User: The target is a bacterial DUF1844 domain-containing protein: MDAAVGDDSLRGAGRRPLDFSTFLISLGTSALVQLGEAPDPTTGGQMTADITGARQTIDLLGIIEEKTRGNLSESEDALLKNLLRDLRLRAIQGNRQEQ

The starting nanobody, numbered sequentially, is: QVQLQESGGGLVQPGGSLRLSCAASGLTSRLNAMGWFRQAPGKEREFVAMIILIGGFTDYADSVKGRFTISRDNGKNTVYLQMDSLKPEDTAVYYCAASVAVNPDADQAPDYDSWGQGTQVTVSS

Predicted structure:
């Protein structure tokens, strides 16, 4: 195994350039981790839900939707709308780890 | 704990179309990304397309952009790969892959932790 994962497996492999879509996914990922729905890469899968933080992140995405209305490409608009819908649904359903 | 089952492969003429499906079953509530890879004879497995299930973000290998479209069935853990304008070089075994991680840069096989058995696509004149 390669060295520390961050050290070794990322040499020479680039992340995509940041654009609006990857920015949105970064926020969505943060919300999922806060909901306990995705593993936190810093803990190797140990999850501690922060429902208040998740709600704040989802609300931020809502503010972004409002402030960018009419100024997004078709794909950006679809991503943001779908992301908000999916995150809000996950927040209502609660932490799936308990199932 | 996740089982992936591909379907829809077959023989098609150049310029034709096929639609692959991948159904996920088992412990699917933790899946956050799914994708397609392919392996032609004598070549290494290569990335084709991926979708992040929350929000529907998609990305594609340059070789298939504009010809292939990944999509998902809303409310279910099934993804599709619509392949249009097929070329002989698209001939390969196509594998479905899935991950519990959310990574928009996941274009390498090690980024995925579950794999299907593959379905053959043959494009020949």
């Amino acid at each position: 195994m390669d060295a520390a994962v961050g050290d070794d497996s990322l040499r020479g492999a680039g992340r995509r350039p940041l654009d609006f879509s990857t920015f949105l996914i970064s926020l969505g990922t943060s919300a999922l981790v806060q909901l306990g729905e995705a593993p936190d890469p810093t803990t190797g899968g140990q999850m501690t839900a922060d429902i208040t933080g998740a709600r704040q992140t989802i609300d931020l995405l809502g503010i972004i939707e409002e402030k960018t209305r009419g100024n997004l490409s078709e794909s950006e608009d679809a991503l943001l709308k779908n992301l908000l819908r999916d995150l809000r649904l996950r927040a209502i359903q609660g932490n799936r780890q308990e199932q | 704990q996740v089982q992936l089952q591909e379907s829809g492969g077959g023989l098609v003429q150049p310029g034709g179309s096929l639609r692959l499906s991948c159904a996920a079953s088992g412990l699917t509530s933790r899946l956050n990304a799914m994708g397609w890879f392919r392996q032609a004879p004598g070549k290494e497995r290569e990335f084709v397309a991926m979708i992040i299930l929350i929000g529907g973000f998609t990305d594609y290998a340059d070789s298939v952009k504009g010809r292939f479209t990944i999509s998902r069935d809303n409310g279910k853990n099934t993804v599709y790969l619509q392949m249009d304008s097929l070329k002989p070089e698209d001939t390969a075994v196509y594998y479905c892959a899935a991950s519990v991680a959310v990574n928009p840069d996941a274009d390498q096989a090690p980024d995925y932790d579950s794999w299907g058995q593959g379905t053959q696509v043959t494009v020949s004149s």

Advisor: Every structure and binding effect discussed here is computed; nothing is measured.

User: Is predicted binding lost with F57I and V100W?

Advisor: Yes, predicted binding declines sharply. In the starting binder, F57 in CDR2 rests against the target's R16, S21, I25 and L79, and V100 in CDR3 against its P39. This candidate has no reliable pose. Isoleucine may underfill one site or tryptophan crowd the other, but the effects can't be separated.

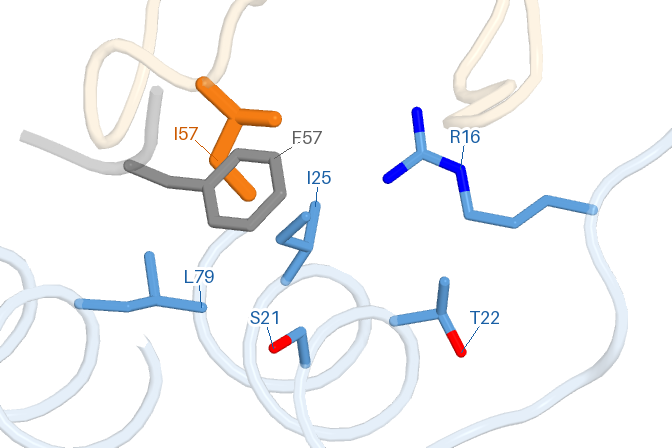
F57I near target R16, S21, T22, I25 and L79, with the old side chain gray, the new orange and target residues blue. In every panel, a dashed line is a polar contact in that particular model; the description keeps to bonds found in a majority of the models.

User: Would D59R with N103K be expected to raise or lower binding?

Advisor: Raise it, most likely. In CDR2, D59 forms a salt bridge with target R16, whereas R59 only grazes target T22. Position 103 in CDR3 makes no lasting contact either way. Binder N32 gains packing against target L32, while F57 loses R16. These contacts don't clearly explain the gain, but both substitutions enter the working design.

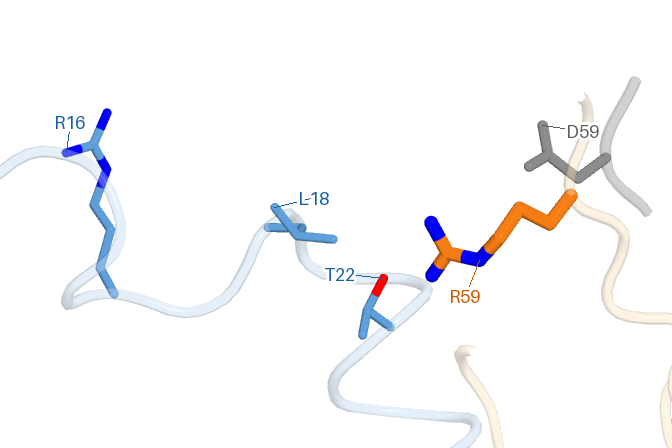
D59R with target R16, L18 and T22.

User: What's the verdict on A101I?

Advisor: Unfavourable, with weaker predicted binding. Alanine and isoleucine at this CDR3 position both just brush target P39, so the extra bulk adds little. Binder N32 also stops packing against target L32, which may explain the decline. The working design stays as it is.

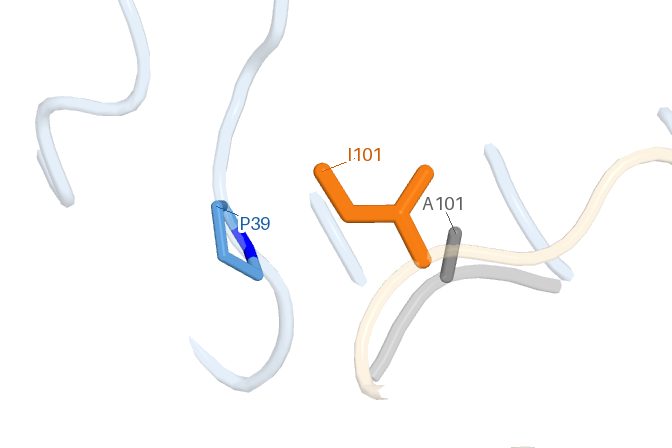
A101I near target P39, with the old binder laid onto the new pose.

User: Is L53F with A101I something I'd regret ordering, binding-wise?

Advisor: No, it's predicted to improve binding, and both join the working design. Position 53 in CDR2 still only skims target D86, and 101 only skims P39, but binder P104 gains contact with target S26. Since A101I alone does worse, F53 probably drives the gain, alone or together with I101, perhaps by adjusting how the loops sit.

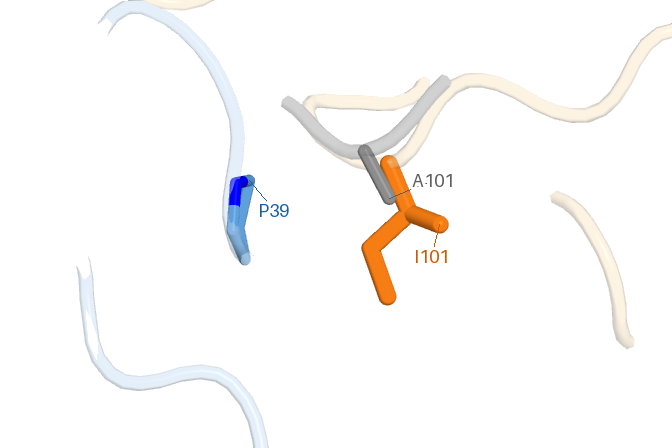
A101I beside target P39.

User: Are N32H and G55D predicted to strengthen binding?

Advisor: No, predicted binding gets much weaker, and no dependable pose emerges. The binder's N32, in CDR1, packs against target L32 and hydrogen-bonds to the target's E37 backbone. G55, in CDR2, hydrogen-bonds through its own backbone to target D86. An aspartate there could repel D86, though either substitution might be responsible.

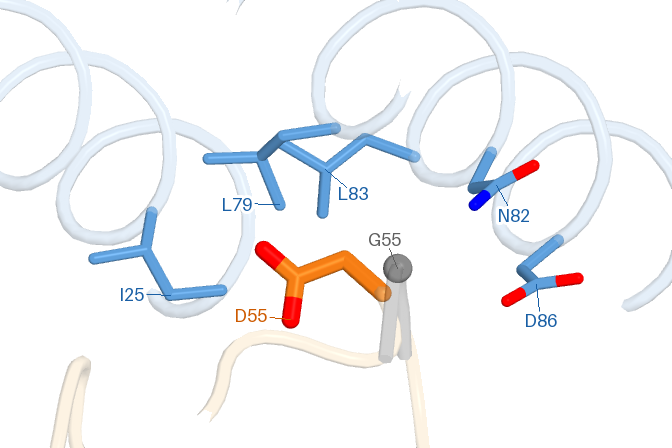
G55D laid onto the earlier pose, with target I25, L79, N82, L83 and D86.

User: Is modelled binding lost with F57D and P104E?

Advisor: Yes, the modelled loss is large, and the binder can't be placed with confidence. F57 covers the target's S21, I25 and L79, while P104 in CDR3 covers its I25 and S26. Charged carboxylates probably suit this largely nonpolar helical surface poorly.

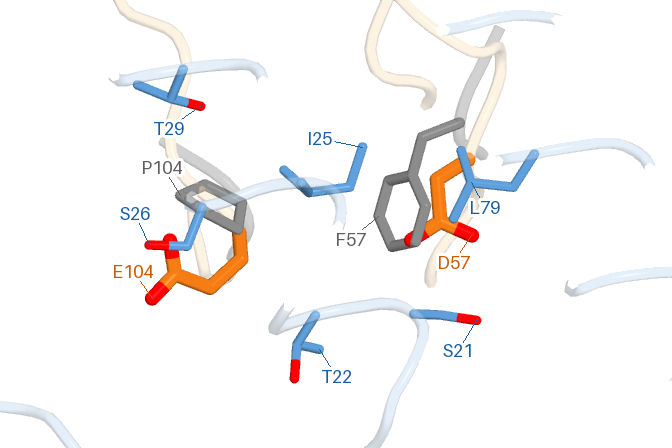
P104E and F57D with target S21, T22, I25, S26, T29 and L79.

User: Relative to the working design, would G55N alone be expected to raise or lower binding?

Advisor: Lower it, most likely by a lot. G55's backbone bond to target D86 gives way to an uncertain pose. Asparagine is neutral, so charge repulsion isn't needed for a loss here. The site may lack room for a side chain, or the loop may need a backbone shape that glycine allows.

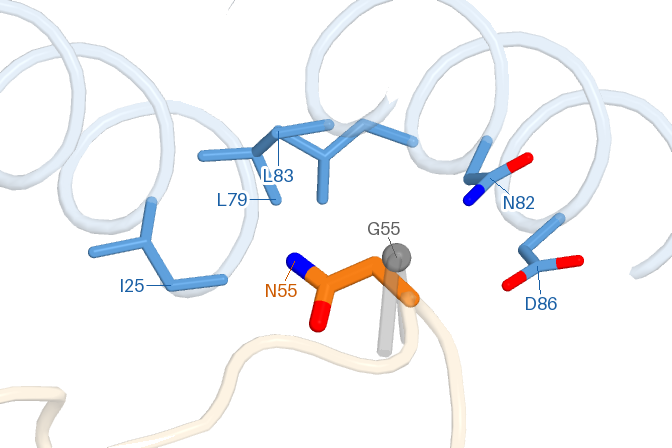
G55N laid onto the earlier pose, with target I25, L79, N82, L83 and D86.

User: What's the verdict on F53Y?

Advisor: Unfavourable: predicted binding weakens. Tyrosine, like phenylalanine, hardly reaches target D86, but the binder shifts. Its I52 loses target I25 and its P104 loses target S26. The added hydroxyl seems to disturb the seating indirectly, so F53 stays.

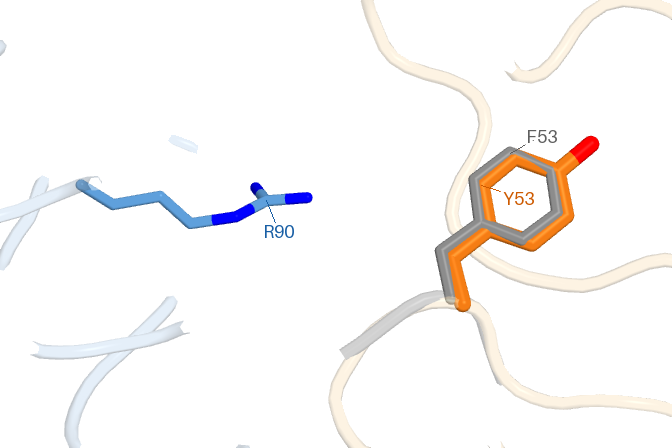
F53Y with target R90.

User: Is G55S something I'd regret ordering?

Advisor: Probably; predicted binding gets far worse. Where glycine bonds to target D86, even a small serine leaves no trustworthy pose. That supports a need for glycine's minimal size or backbone freedom.

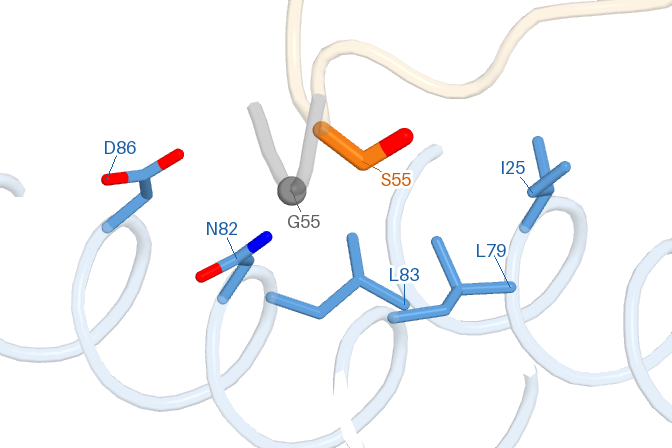
G55S with target I25, L79, N82, L83 and D86.

User: Do N32K and P104Y strengthen predicted binding?

Advisor: No, it's expected to be much weaker. Binder K32 keeps the bond to the target's E37 backbone but packs against A38 instead of L32. Y104 keeps target I25 and reaches L18 and T22, giving up S26. The pose moves, pulling binder I52 off target I25 and V100 off P39. The longer side chains may find new contacts at the expense of the overall fit.

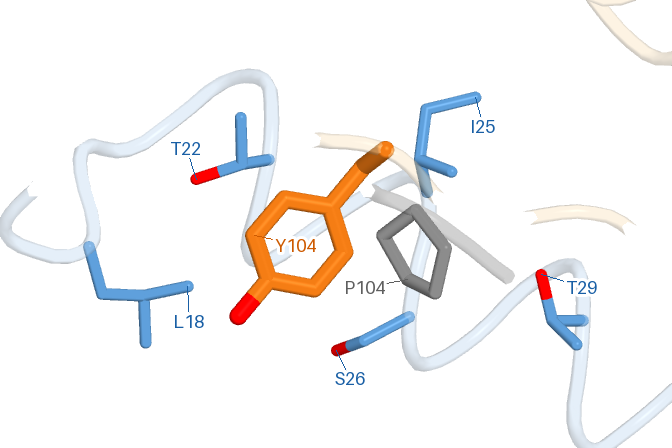
P104Y with target L18, T22, I25, S26 and T29.

User: Is computed binding lost with I54L and G55H?

Advisor: Yes, predicted binding falls steeply, with no convincing pose. I54 in CDR2 nestles between target helices, against G28, T29, L32, L83 and D86, next to G55's bond to D86. Losing the glycine could account for the result, so this says little about leucine at 54.

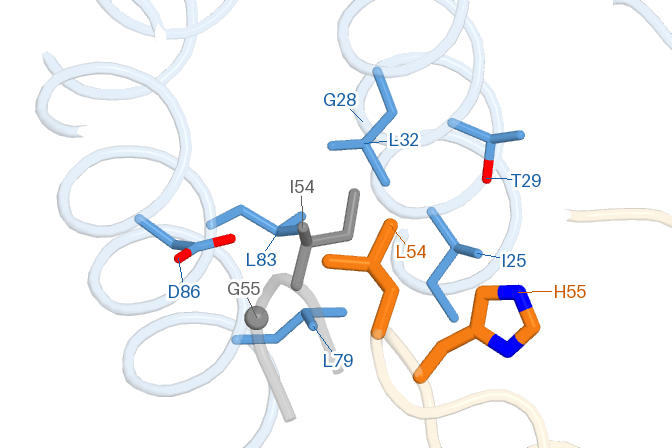
I54L and G55H with target I25, G28, T29, L32, L79, L83 and D86.

User: Would S99G with P104V be expected to raise or lower binding?

Advisor: Lower it, most likely by a wide margin. Position 99 in CDR3 has no consistent target contact before or after. V104 keeps target I25 but trades S26 for T22 as the pose shifts. Adding glycine and removing proline could each loosen the loop.

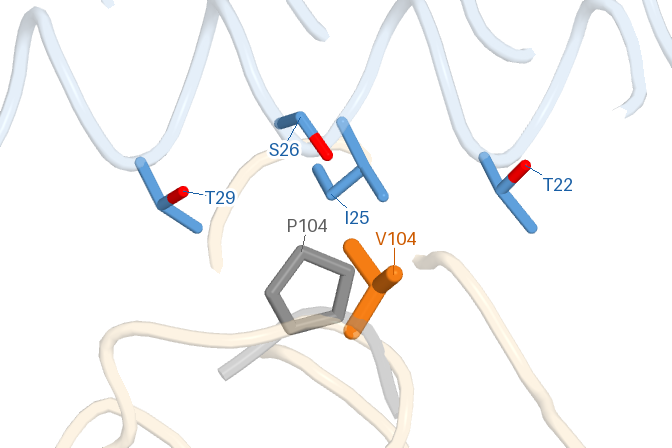
P104V with target T22, I25, S26 and T29.

User: What's the verdict on N32A and I54Y?

Advisor: Unfavourable, with far weaker predicted binding and an unresolved pose. Alanine lacks the amide that binder N32 can offer the target's E37 backbone. Tyrosine may be too large for I54's niche by target L32 and L83. Either could be the cause.

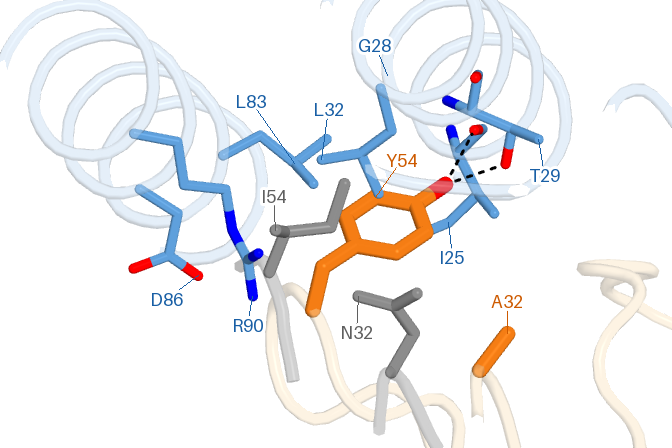
I54Y and N32A with target I25, G28, T29, L32, L83, D86 and R90.

User: Would I regret ordering N32T with D107N?

Advisor: Probably; modelled binding is much worse. Binder T32 loses the bond to target E37 and only grazes L32 and A38. Position 107 in CDR3 has no steady contact in either form. In the shifted pose, binder R59 gains a salt bridge with target D19 and P104 reaches T22, but these apparently don't compensate.

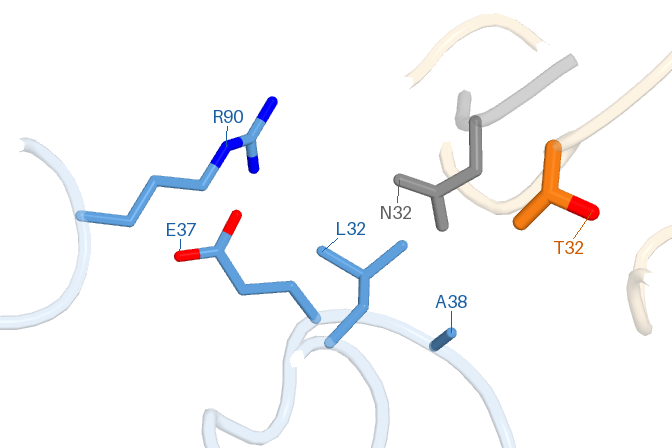
N32T with target L32, E37, A38 and R90.

User: Are R59K and P104L expected to strengthen binding?

Advisor: No, predicted binding drops heavily. R59 sits near the like-charged target R16, while K59 makes no lasting contact. L104 keeps target I25 but swaps S26 for T22. The binder moves, its I52 losing target I25 and its F57 losing S21. This resembles the other posed candidates lacking P104, suggesting that proline helps seat the binder.

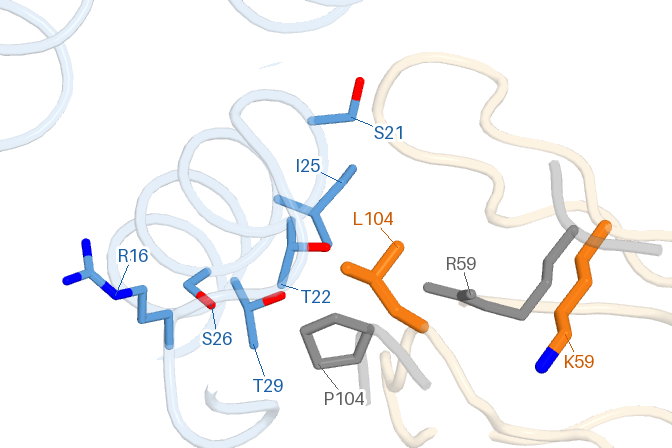
P104L and R59K with target R16, S21, T22, I25, S26 and T29.

User: Is predicted binding lost with A106L?

Advisor: No, the prediction is a gain, and L106 enters the working design. Neither side chain at this CDR3 position holds a contact with the target, but binder R59 gains a hydrogen bond to target T22. The benefit is presumably indirect, perhaps through the loop's shape.

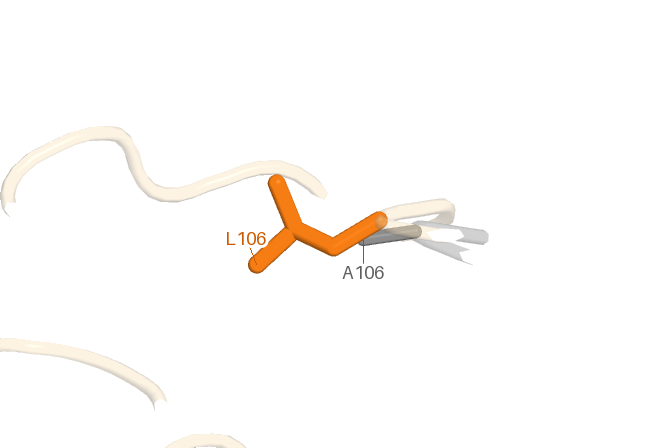
A106L, with no target residue close enough to be drawn.

User: Which design is best overall, and what does this target want?

Advisor: The working design with L53F, D59R, A101I, N103K and A106L. It has a confidently modelled interface and far better predicted binding than the start: QVQLQESGGGLVQPGGSLRLSCAASGLTSRLNAMGWFRQAPGKEREFVAMIIFIGGFTRYADSVKGRFTISRDNGKNTVYLQMDSLKPEDTAVYYCAASVIVKPDLDQAPDYDSWGQGTQVTVSS

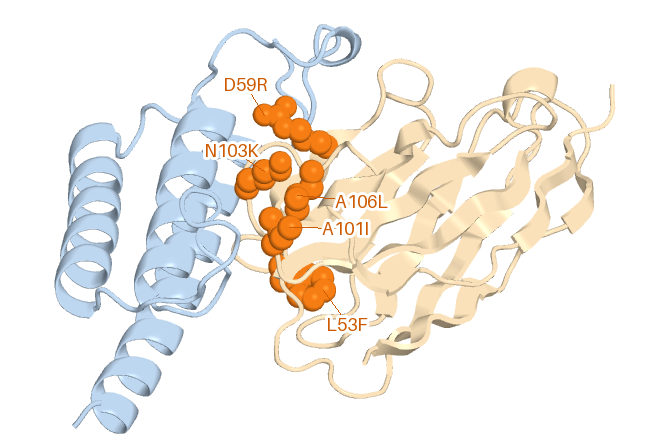
The whole final complex, with the target pale blue, the binder pale orange and side chains that differ from the start as orange spheres.

The predictions favor nonpolar side chains along the target's helices: binder I52, F57 and P104 around target I25, I54 between L32 and L83, and V102 on T29 and L32. Binder V100 covers the target's loop residue P39.

Polar contacts frame this patch. Binder N32 bonds to the target's E37 backbone, G55's backbone to D86 and R59 to T22, while D105 forms a salt bridge with R16.

The clearest thing to avoid is a side chain at 55, and phenylalanine is favored over tyrosine at 53. Replacing N32, I54, F57 or P104 also looks risky, though each changes only alongside another substitution. The predicted gains come from keeping this core and varying its margins, where residues with little direct contact appear to tune the fit.